Designing a minibinder against the ferredoxin FdxD

The target is FdxD, a probable ferredoxin from Actinomycetes.

Target sequence: MTDHDSKTEYGTRRLVVDRSVCAGHGLCYSRSPEVVDCDDSGYPVILQDALALDEHIAAAEEAVSVCPERALTLE

Starting binder, 82 residues: PSVKDVAEEARREMIETLRRRLGEERLKAAESHVRLMVSLSADSVRRKFAKKGISDESEEAVLYLRRILEKNWRIIKRKYLG

Predicted structure:
């Protein structure tokens, strides 16, 4: 019987951007460059692979907290 | 120069550039953005390199900060100076 665990990564946190809310301030990149990069227009690029490390979850929470538009969510 | 020295110099130069090109109302918002961005960038670099046991006076830490500041400065110039 094939286990679902082999392809499911439940418990891995995701950092999600709502581009309809984001104003491209670059502050999440300034705060947490370990987990958020930004493109040439200032919109965040989520380094999702980095969130597999527990030490980076705190950085992701800080990125969520710093955004004045609250465009980021840590799921 | 340390990460702190580079950050303070960058903040002053960025604000001076903005002051020369913006009126008082637009300057207030741009200055606040610069101050917050520089503070956050310096703090994040210092913490990153402290984890590695590397002084914030190292050229590696300073160059990393300059890269973050350069990218954010382009964003700020586009946003406020058009």

The site centres on a short target helix carrying L27, Y29, S30 and R31, with H25 and G26 just before it and P33 and E34 just after. Beyond lies an acidic stretch containing D37, C38 and D40. The binder meets this surface with its second helix (including L36, L40, S44 and R47) and its third (including I68, K71, N72 and R74). Every structure and effect described here is predicted by computer, not measured. Each mutant is made from the running best, initially the starting binder, and compared with it.

Mutant 1. L36I and L40G change two helix 2 leucines that rest on target L27, with L40 also reaching target S30 and R31. R74A removes a helix 3 salt bridge to target D40. The call for these edits is that predicted binding is sharply down. No reliable complex emerges. Glycine offers no side chain for packing and favors helices poorly, which makes it a suspect, but any of the edits could contribute.

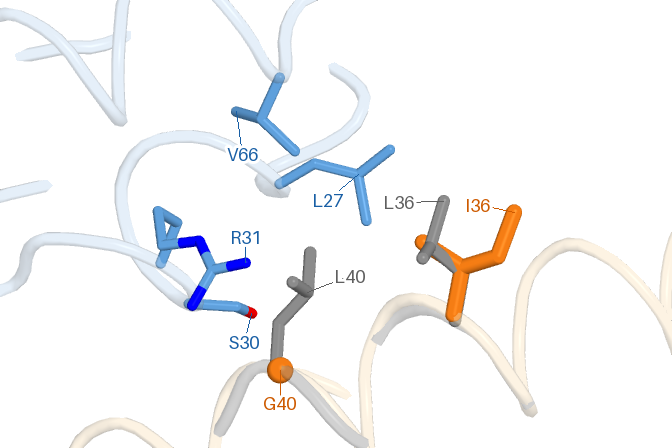
L40G and L36I overlaid on the earlier pose near target L27, S30, R31 and V66, with old side chains gray, new ones orange and target residues blue. Here and below, any dashes link polar atoms that lie close in one sampled model; some don't hold up in repeat predictions, and the text doesn't count them.

Mutant 2. S41T and N72D alter two hydrogen-bond partners of target S30, one on each helix, while K51R replaces a helix 2 lysine that grazes target E55. In this mutant, the binder's modelled hold on the target is stronger, and it becomes the running best. D72 keeps its hydrogen bond, T41 only brushes the serine, and binder I75 gains contact with target C38. A carboxylate may be the better acceptor for the serine hydroxyl, although the credit cannot be divided among the edits.

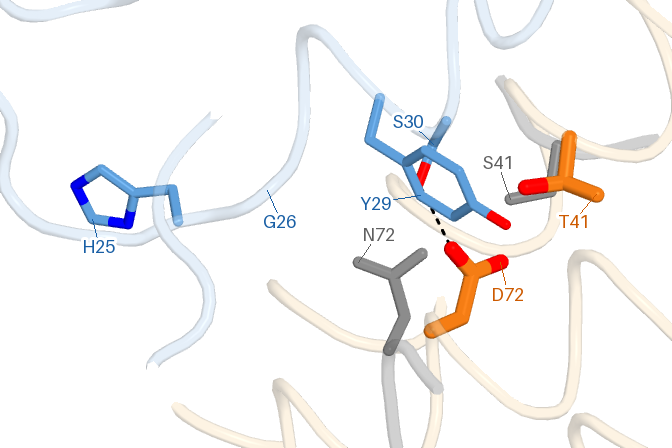
N72D and S41T with target H25, G26, Y29 and S30.

Mutant 3. Y64T shrinks a helix 3 tyrosine that lies just within reach of target P33 and E34. The computed verdict is that binding worsens. T64 makes no lasting contact, and binder R78 comes away from target S41. The ring may contribute more than its light touch suggests, or the beta-branched threonine may suit the helix less well.

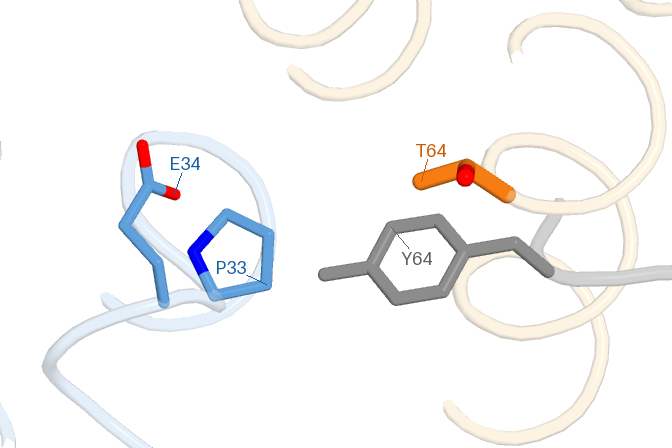
Y64T beside target P33 and E34.

Mutant 4. L22I changes a loop residue with no regular target contact, Y64F removes the hydroxyl near target P33 and E34, and D72L replaces the hydrogen-bond partner of target S30. Under these edits, predicted affinity goes down. L72 lies against target Y29, neither I22 nor F64 engages the target, and binder I75 loses target C38. The new hydrophobic contact probably does not repay the lost hydrogen bond, though the other edits may share the cost.

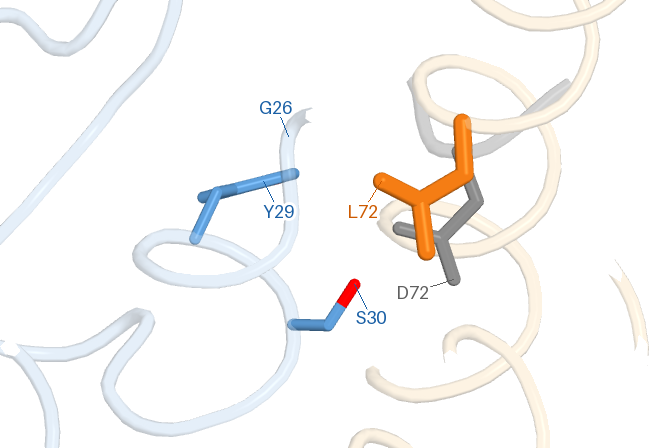
D72L with target G26, Y29 and S30.

Mutant 5. L40R puts a charge where leucine covers target L27, S30 and R31. D43T removes a helix 2 salt bridge to that same R31, and R67M replaces a helix 3 arginine that skims target Y29. Here the call is a steep fall in predicted binding. The binder cannot be placed with confidence. Adding an arginine beside target R31 while removing a neighbouring acid plausibly creates repulsion.

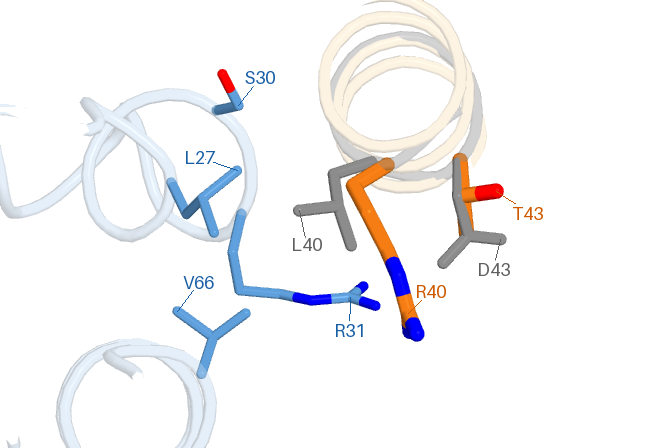
L40R and D43T overlaid on the earlier pose, with target L27, S30, R31 and V66.

Mutant 6. M37W, T41V and R47M all fall on helix 2, where M37 lies over target G26, T41 brushes target S30, and R47 pairs with target E62 while sitting near target R31. This mutant's hold on the target is predicted to be much weaker. There is no dependable pose to inspect. A glycine lets the binder come close to the target backbone, so tryptophan may be too bulky there, but that edit is not tested alone.

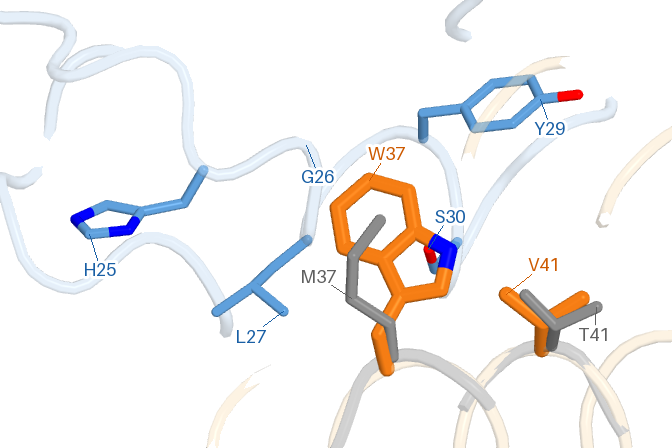
M37W and T41V overlaid on the earlier pose, near target H25, G26, L27 and S30.

Mutant 7. M37N shortens the side chain over target G26, D43E lengthens the acid paired with target R31, and I68L reshapes the helix 3 contact with target Y29 and P33. The verdict on modelled binding is that it is greatly worsened, and the arrangement of the complex becomes uncertain. Trading methionine's flexible, nonpolar reach for a short amide is the largest chemical change, although the two conservative edits cannot be cleared.

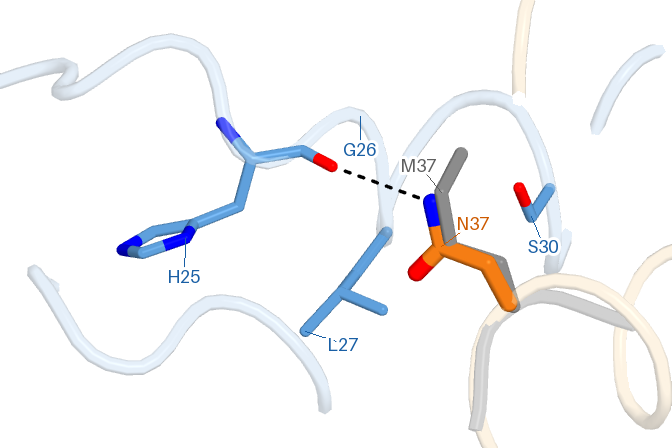
M37N with target H25, G26, L27 and S30.

Mutant 8. K48I replaces a helix 2 lysine that makes only glancing contact with target E34. Under K48I, expected affinity goes up, and the edit joins the running best. I48 now sits against that glutamate. Binder R47 leaves target E62 for a salt bridge with target E34, and hydrogen-bonds to the backbone of target R31 instead of crowding its charge. Binder D43 loses its salt bridge, so the added packing and the rearranged arginine seem to outweigh that loss.

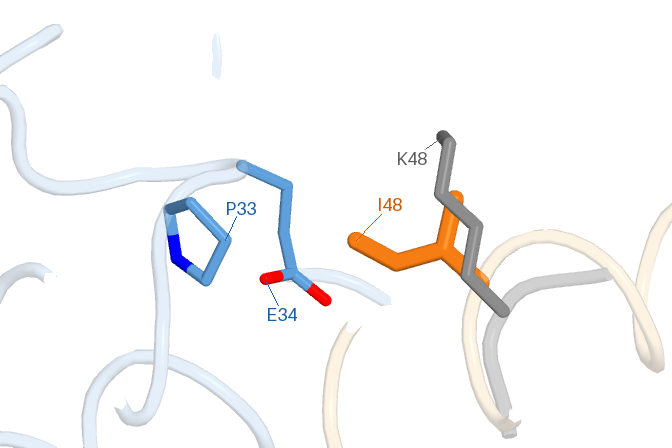
K48I beside target P33 and E34.

Mutant 9. I68V trims one carbon from the residue resting on target Y29 and P33. The call for I68V is that predicted binding is essentially flat, and the running best keeps isoleucine. V68 retains both contacts, while binder R47 moves back near the charge of target R31. A smaller branched hydrophobe apparently covers this patch adequately.

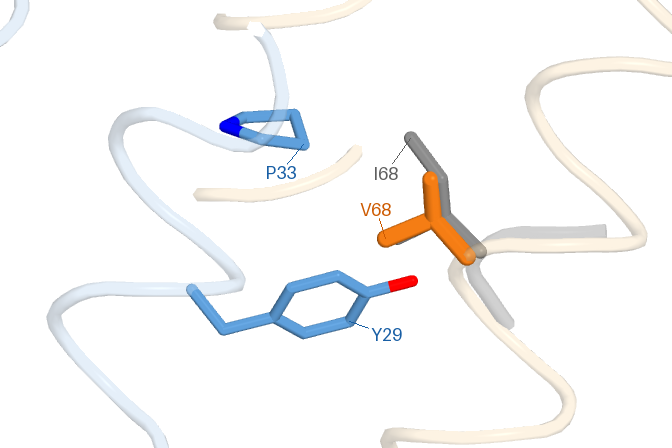
I68V with target Y29 and P33.

Mutant 10. R51N removes an arginine that by now forms a salt bridge with target E34. Y64W enlarges the ring near target P33 and E34, and I68Y puts another ring where isoleucine meets target Y29 and P33. In this mutant, the computed hold is weaker. N51 and W64 have no persistent partners, and Y68 keeps only the proline. Losing either the salt bridge or the packing on target Y29 could account for the decline.

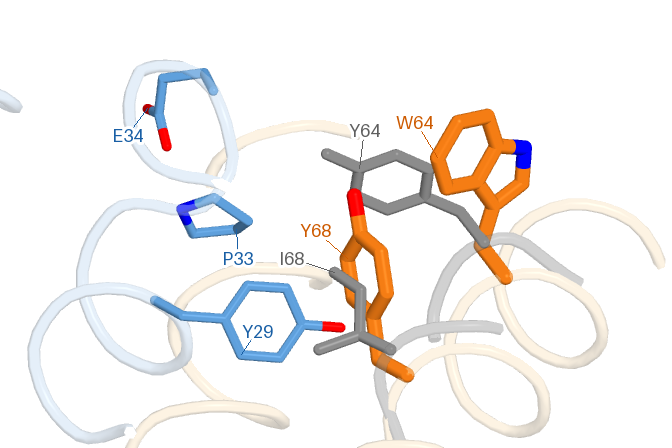
I68Y and Y64W with target Y29, P33 and E34.

Mutant 11. K71Q changes a helix 3 lysine that lies along target Y29 and C38, pairs with target D37, and hydrogen-bonds to the C38 backbone. The predicted verdict is much worse binding, with no trustworthy placement of the binder. This single edit points directly to the lysine's importance. Glutamine can donate a hydrogen bond, but probably lacks the reach and charge that this acidic stretch calls for.

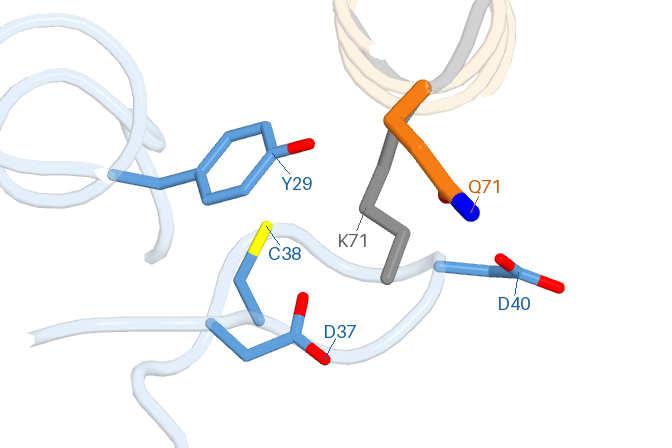
K71Q overlaid on the earlier pose, with target Y29, D37, C38 and D40.

Mutant 12. L36R replaces a helix 2 leucine nestled against target L27. Under L36R, modelled affinity drops steeply, and no convincing complex forms. The likely reason is that a leucine-to-leucine contact accommodates a long, charged side chain poorly, since the guanidinium group is costly to withdraw from water.

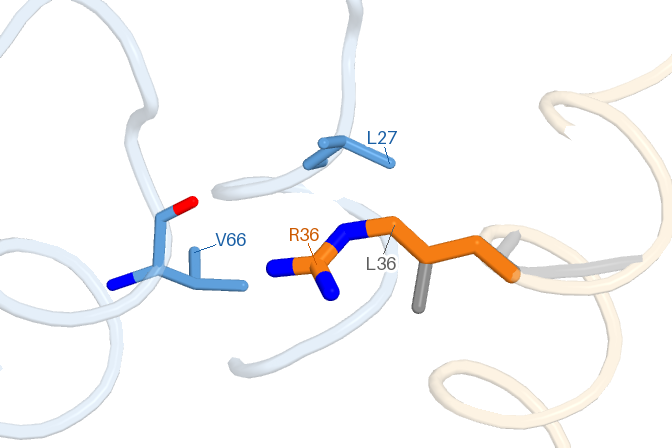
L36R overlaid on the earlier pose, near target L27 and V66.

Mutant 13. R47Q changes the arginine bridging target E34 and the R31 backbone, K71F replaces the lysine at target Y29, D37 and C38, and I75Q makes the helix 3 contact with target G42 polar. The call is that predicted binding is far down. The pose is too uncertain to read contacts from. Losing K71 may be sufficient, as in mutant 11, so this says little about the other positions.

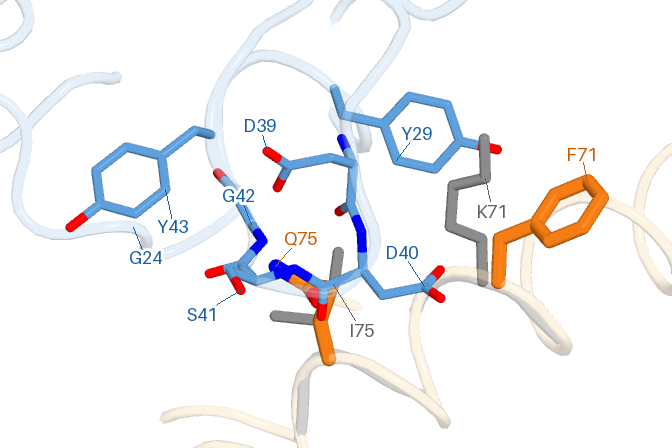
I75Q and K71F overlaid on the earlier pose, near target Y29, D40, S41 and G42.

Mutant 14. L36F enlarges one leucine on target L27, and L40D puts an acid in place of the other, which now spans target L27, S30, R31 and V66. T41Q lengthens the residue beside target S30. The binder's expected hold is far weaker, with no well-defined docking. Aspartate might seem a natural partner for target R31, but it probably sacrifices needed nonpolar packing. The accompanying edits leave that unproven.

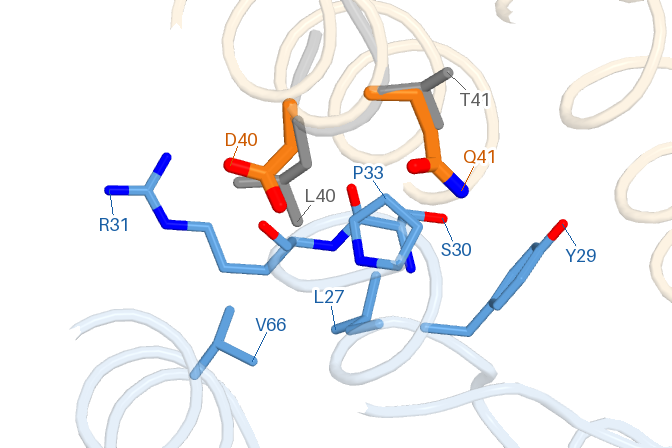
L40D and T41Q overlaid on the earlier pose, near target L27, S30, R31 and V66.

Mutant 15. S44Y replaces a small helix 2 residue that hydrogen-bonds to the backbone of target S30 and touches target P33. I68F enlarges the contact with target Y29 and P33, and D72T changes the acid bonded to target S30. By the computed verdict, binding is worse. Y44 lies on target P33 and E34, F68 keeps both partners, and T72 disengages. Binder K79 gains a backbone hydrogen bond at target G24, but R47 loses its own at target R31, and I48 leaves target E34. The tyrosine may crowd its neighbours, compounding the lost bonds to the target serine.

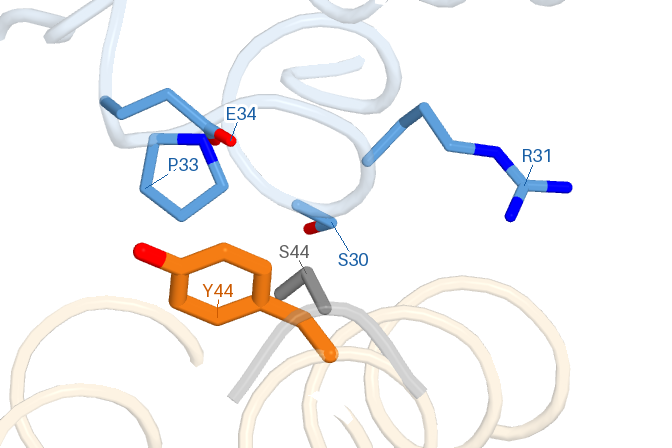
S44Y with target S30, R31, P33 and E34.

Mutant 16. L40T alone shortens the leucine spanning target L27, S30, R31 and V66. Under this edit, predicted affinity falls a long way. T40 still meets target S30 and R31 but misses L27 and V66. New contacts from binder S44 to the target R31 backbone, and from I48 to target P33, do not compensate. This suggests that the leucine's value lies in reaching the hydrophobic residues, which also fits the mutants carrying glycine, arginine or aspartate here.

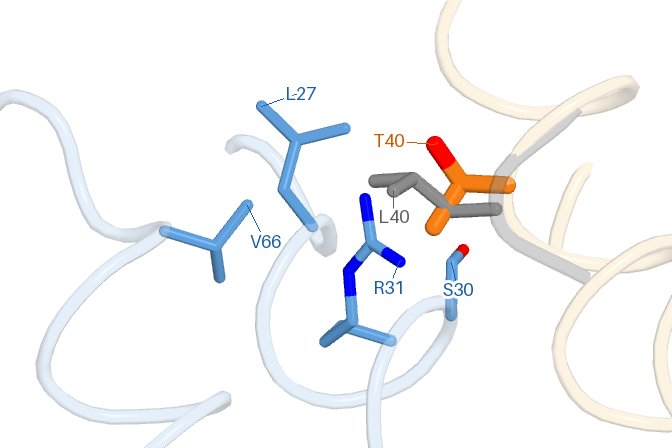
L40T with target L27, S30, R31 and V66.

Mutant 17. M37Q puts an amide over target G26, R47M removes the charge linked to target E34 and the R31 backbone, and R74V removes the salt bridge to target D40. The call here is a large loss of modelled binding. No pose is secure enough to interpret. Giving up salt bridges on both helices is a plausible cause, though the methionine may matter too.

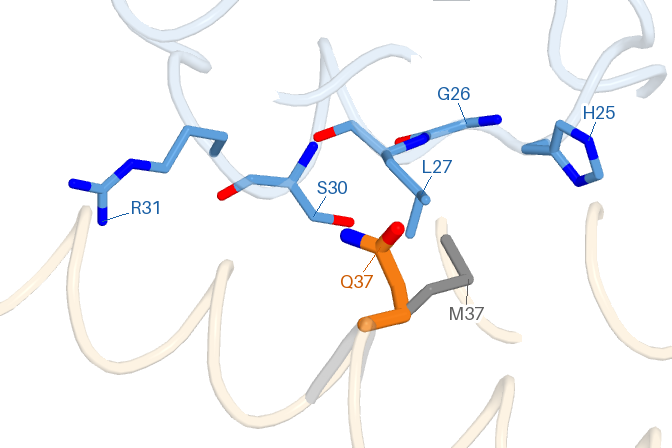
M37Q overlaid on the earlier pose, near target H25, G26 and L27.

Mutant 18. V34A on helix 2, E70R on helix 3 and G82Q at the C terminus all change residues with no sustained target contact. In this mutant, the predicted hold is stronger, and it becomes the running best. The new residues also stay off the target. Binder I48 adds contact with target P33, while R47 sits near the charge of target R31 again. These contacts do not clearly explain the gain. Alanine's preference for helices, or a more positive binder facing an acidic target, might help.

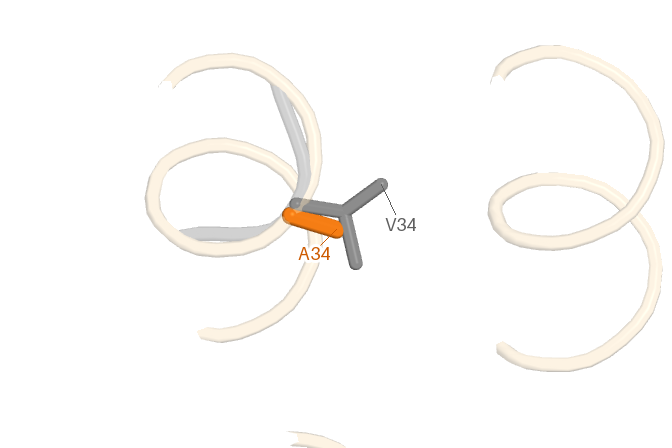
V34A, with no target residue close enough to be drawn.

Mutant 19. R47Y replaces the arginine at target R31 and E34, K71M removes the charge from the residue at target Y29, D37 and C38, and K79N shortens a helix 3 lysine that skims target A23 and H25. The verdict is that predicted binding is greatly worsened. Y47 and N79 find no stable partners, I48 loses target P33, and M71 retains only target Y29. Methionine mimics lysine's hydrocarbon stem, so alongside the glutamine and phenylalanine mutants this suggests that the charged tip matters, though the other edits may add to the loss.

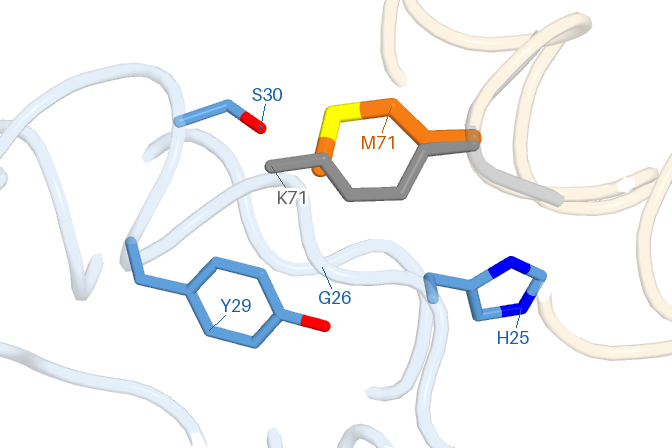
K71M with the old binder laid onto the new pose, near target H25, G26, Y29 and S30.

The overall best is mutant 18, which carries V34A, S41T, K48I, K51R, E70R, N72D and G82Q. It is predicted to bind far better than the starting design, and its interface is modelled with confidence.

Final sequence: PSVKDVAEEARREMIETLRRRLGEERLKAAESHARLMVSLTADSVRRIFARKGISDESEEAVLYLRRILRKDWRIIKRKYLQ

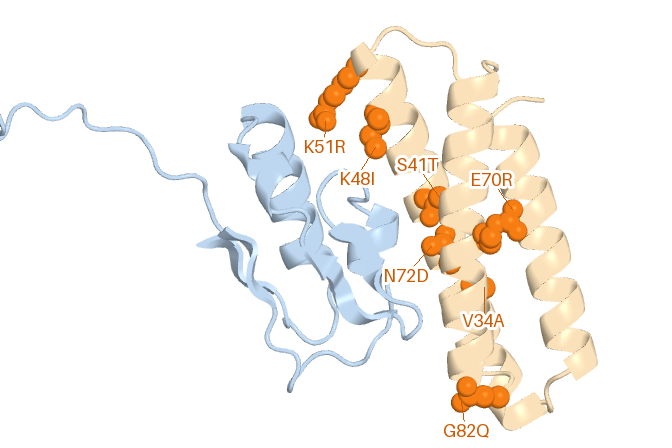
The whole final complex, with the target pale blue, the binder pale orange and the side chains that differ from the start as orange spheres.

The predictions favor a binder with leucines at 36 and 40 against target L27, and a lysine at 71 reaching target D37 and the C38 backbone. Single edits give strong evidence for all three. They also favor isoleucine over lysine at 48, beside target P33 and E34, and tyrosine over threonine at 64. Either isoleucine or valine serves at 68, against target Y29 and P33.

The remaining preferences rest on combined edits and are less certain: methionine at 37 over target G26, a small serine at 44 and an aspartate at 72 to hydrogen-bond with target S30, and arginines at 47 and 51 for target E34 and at 74 for target D40. The changes to avoid, on these predictions, are putting charged or short polar residues in place of the leucines, neutralizing K71, and probably adding bulky rings at 37 or 44.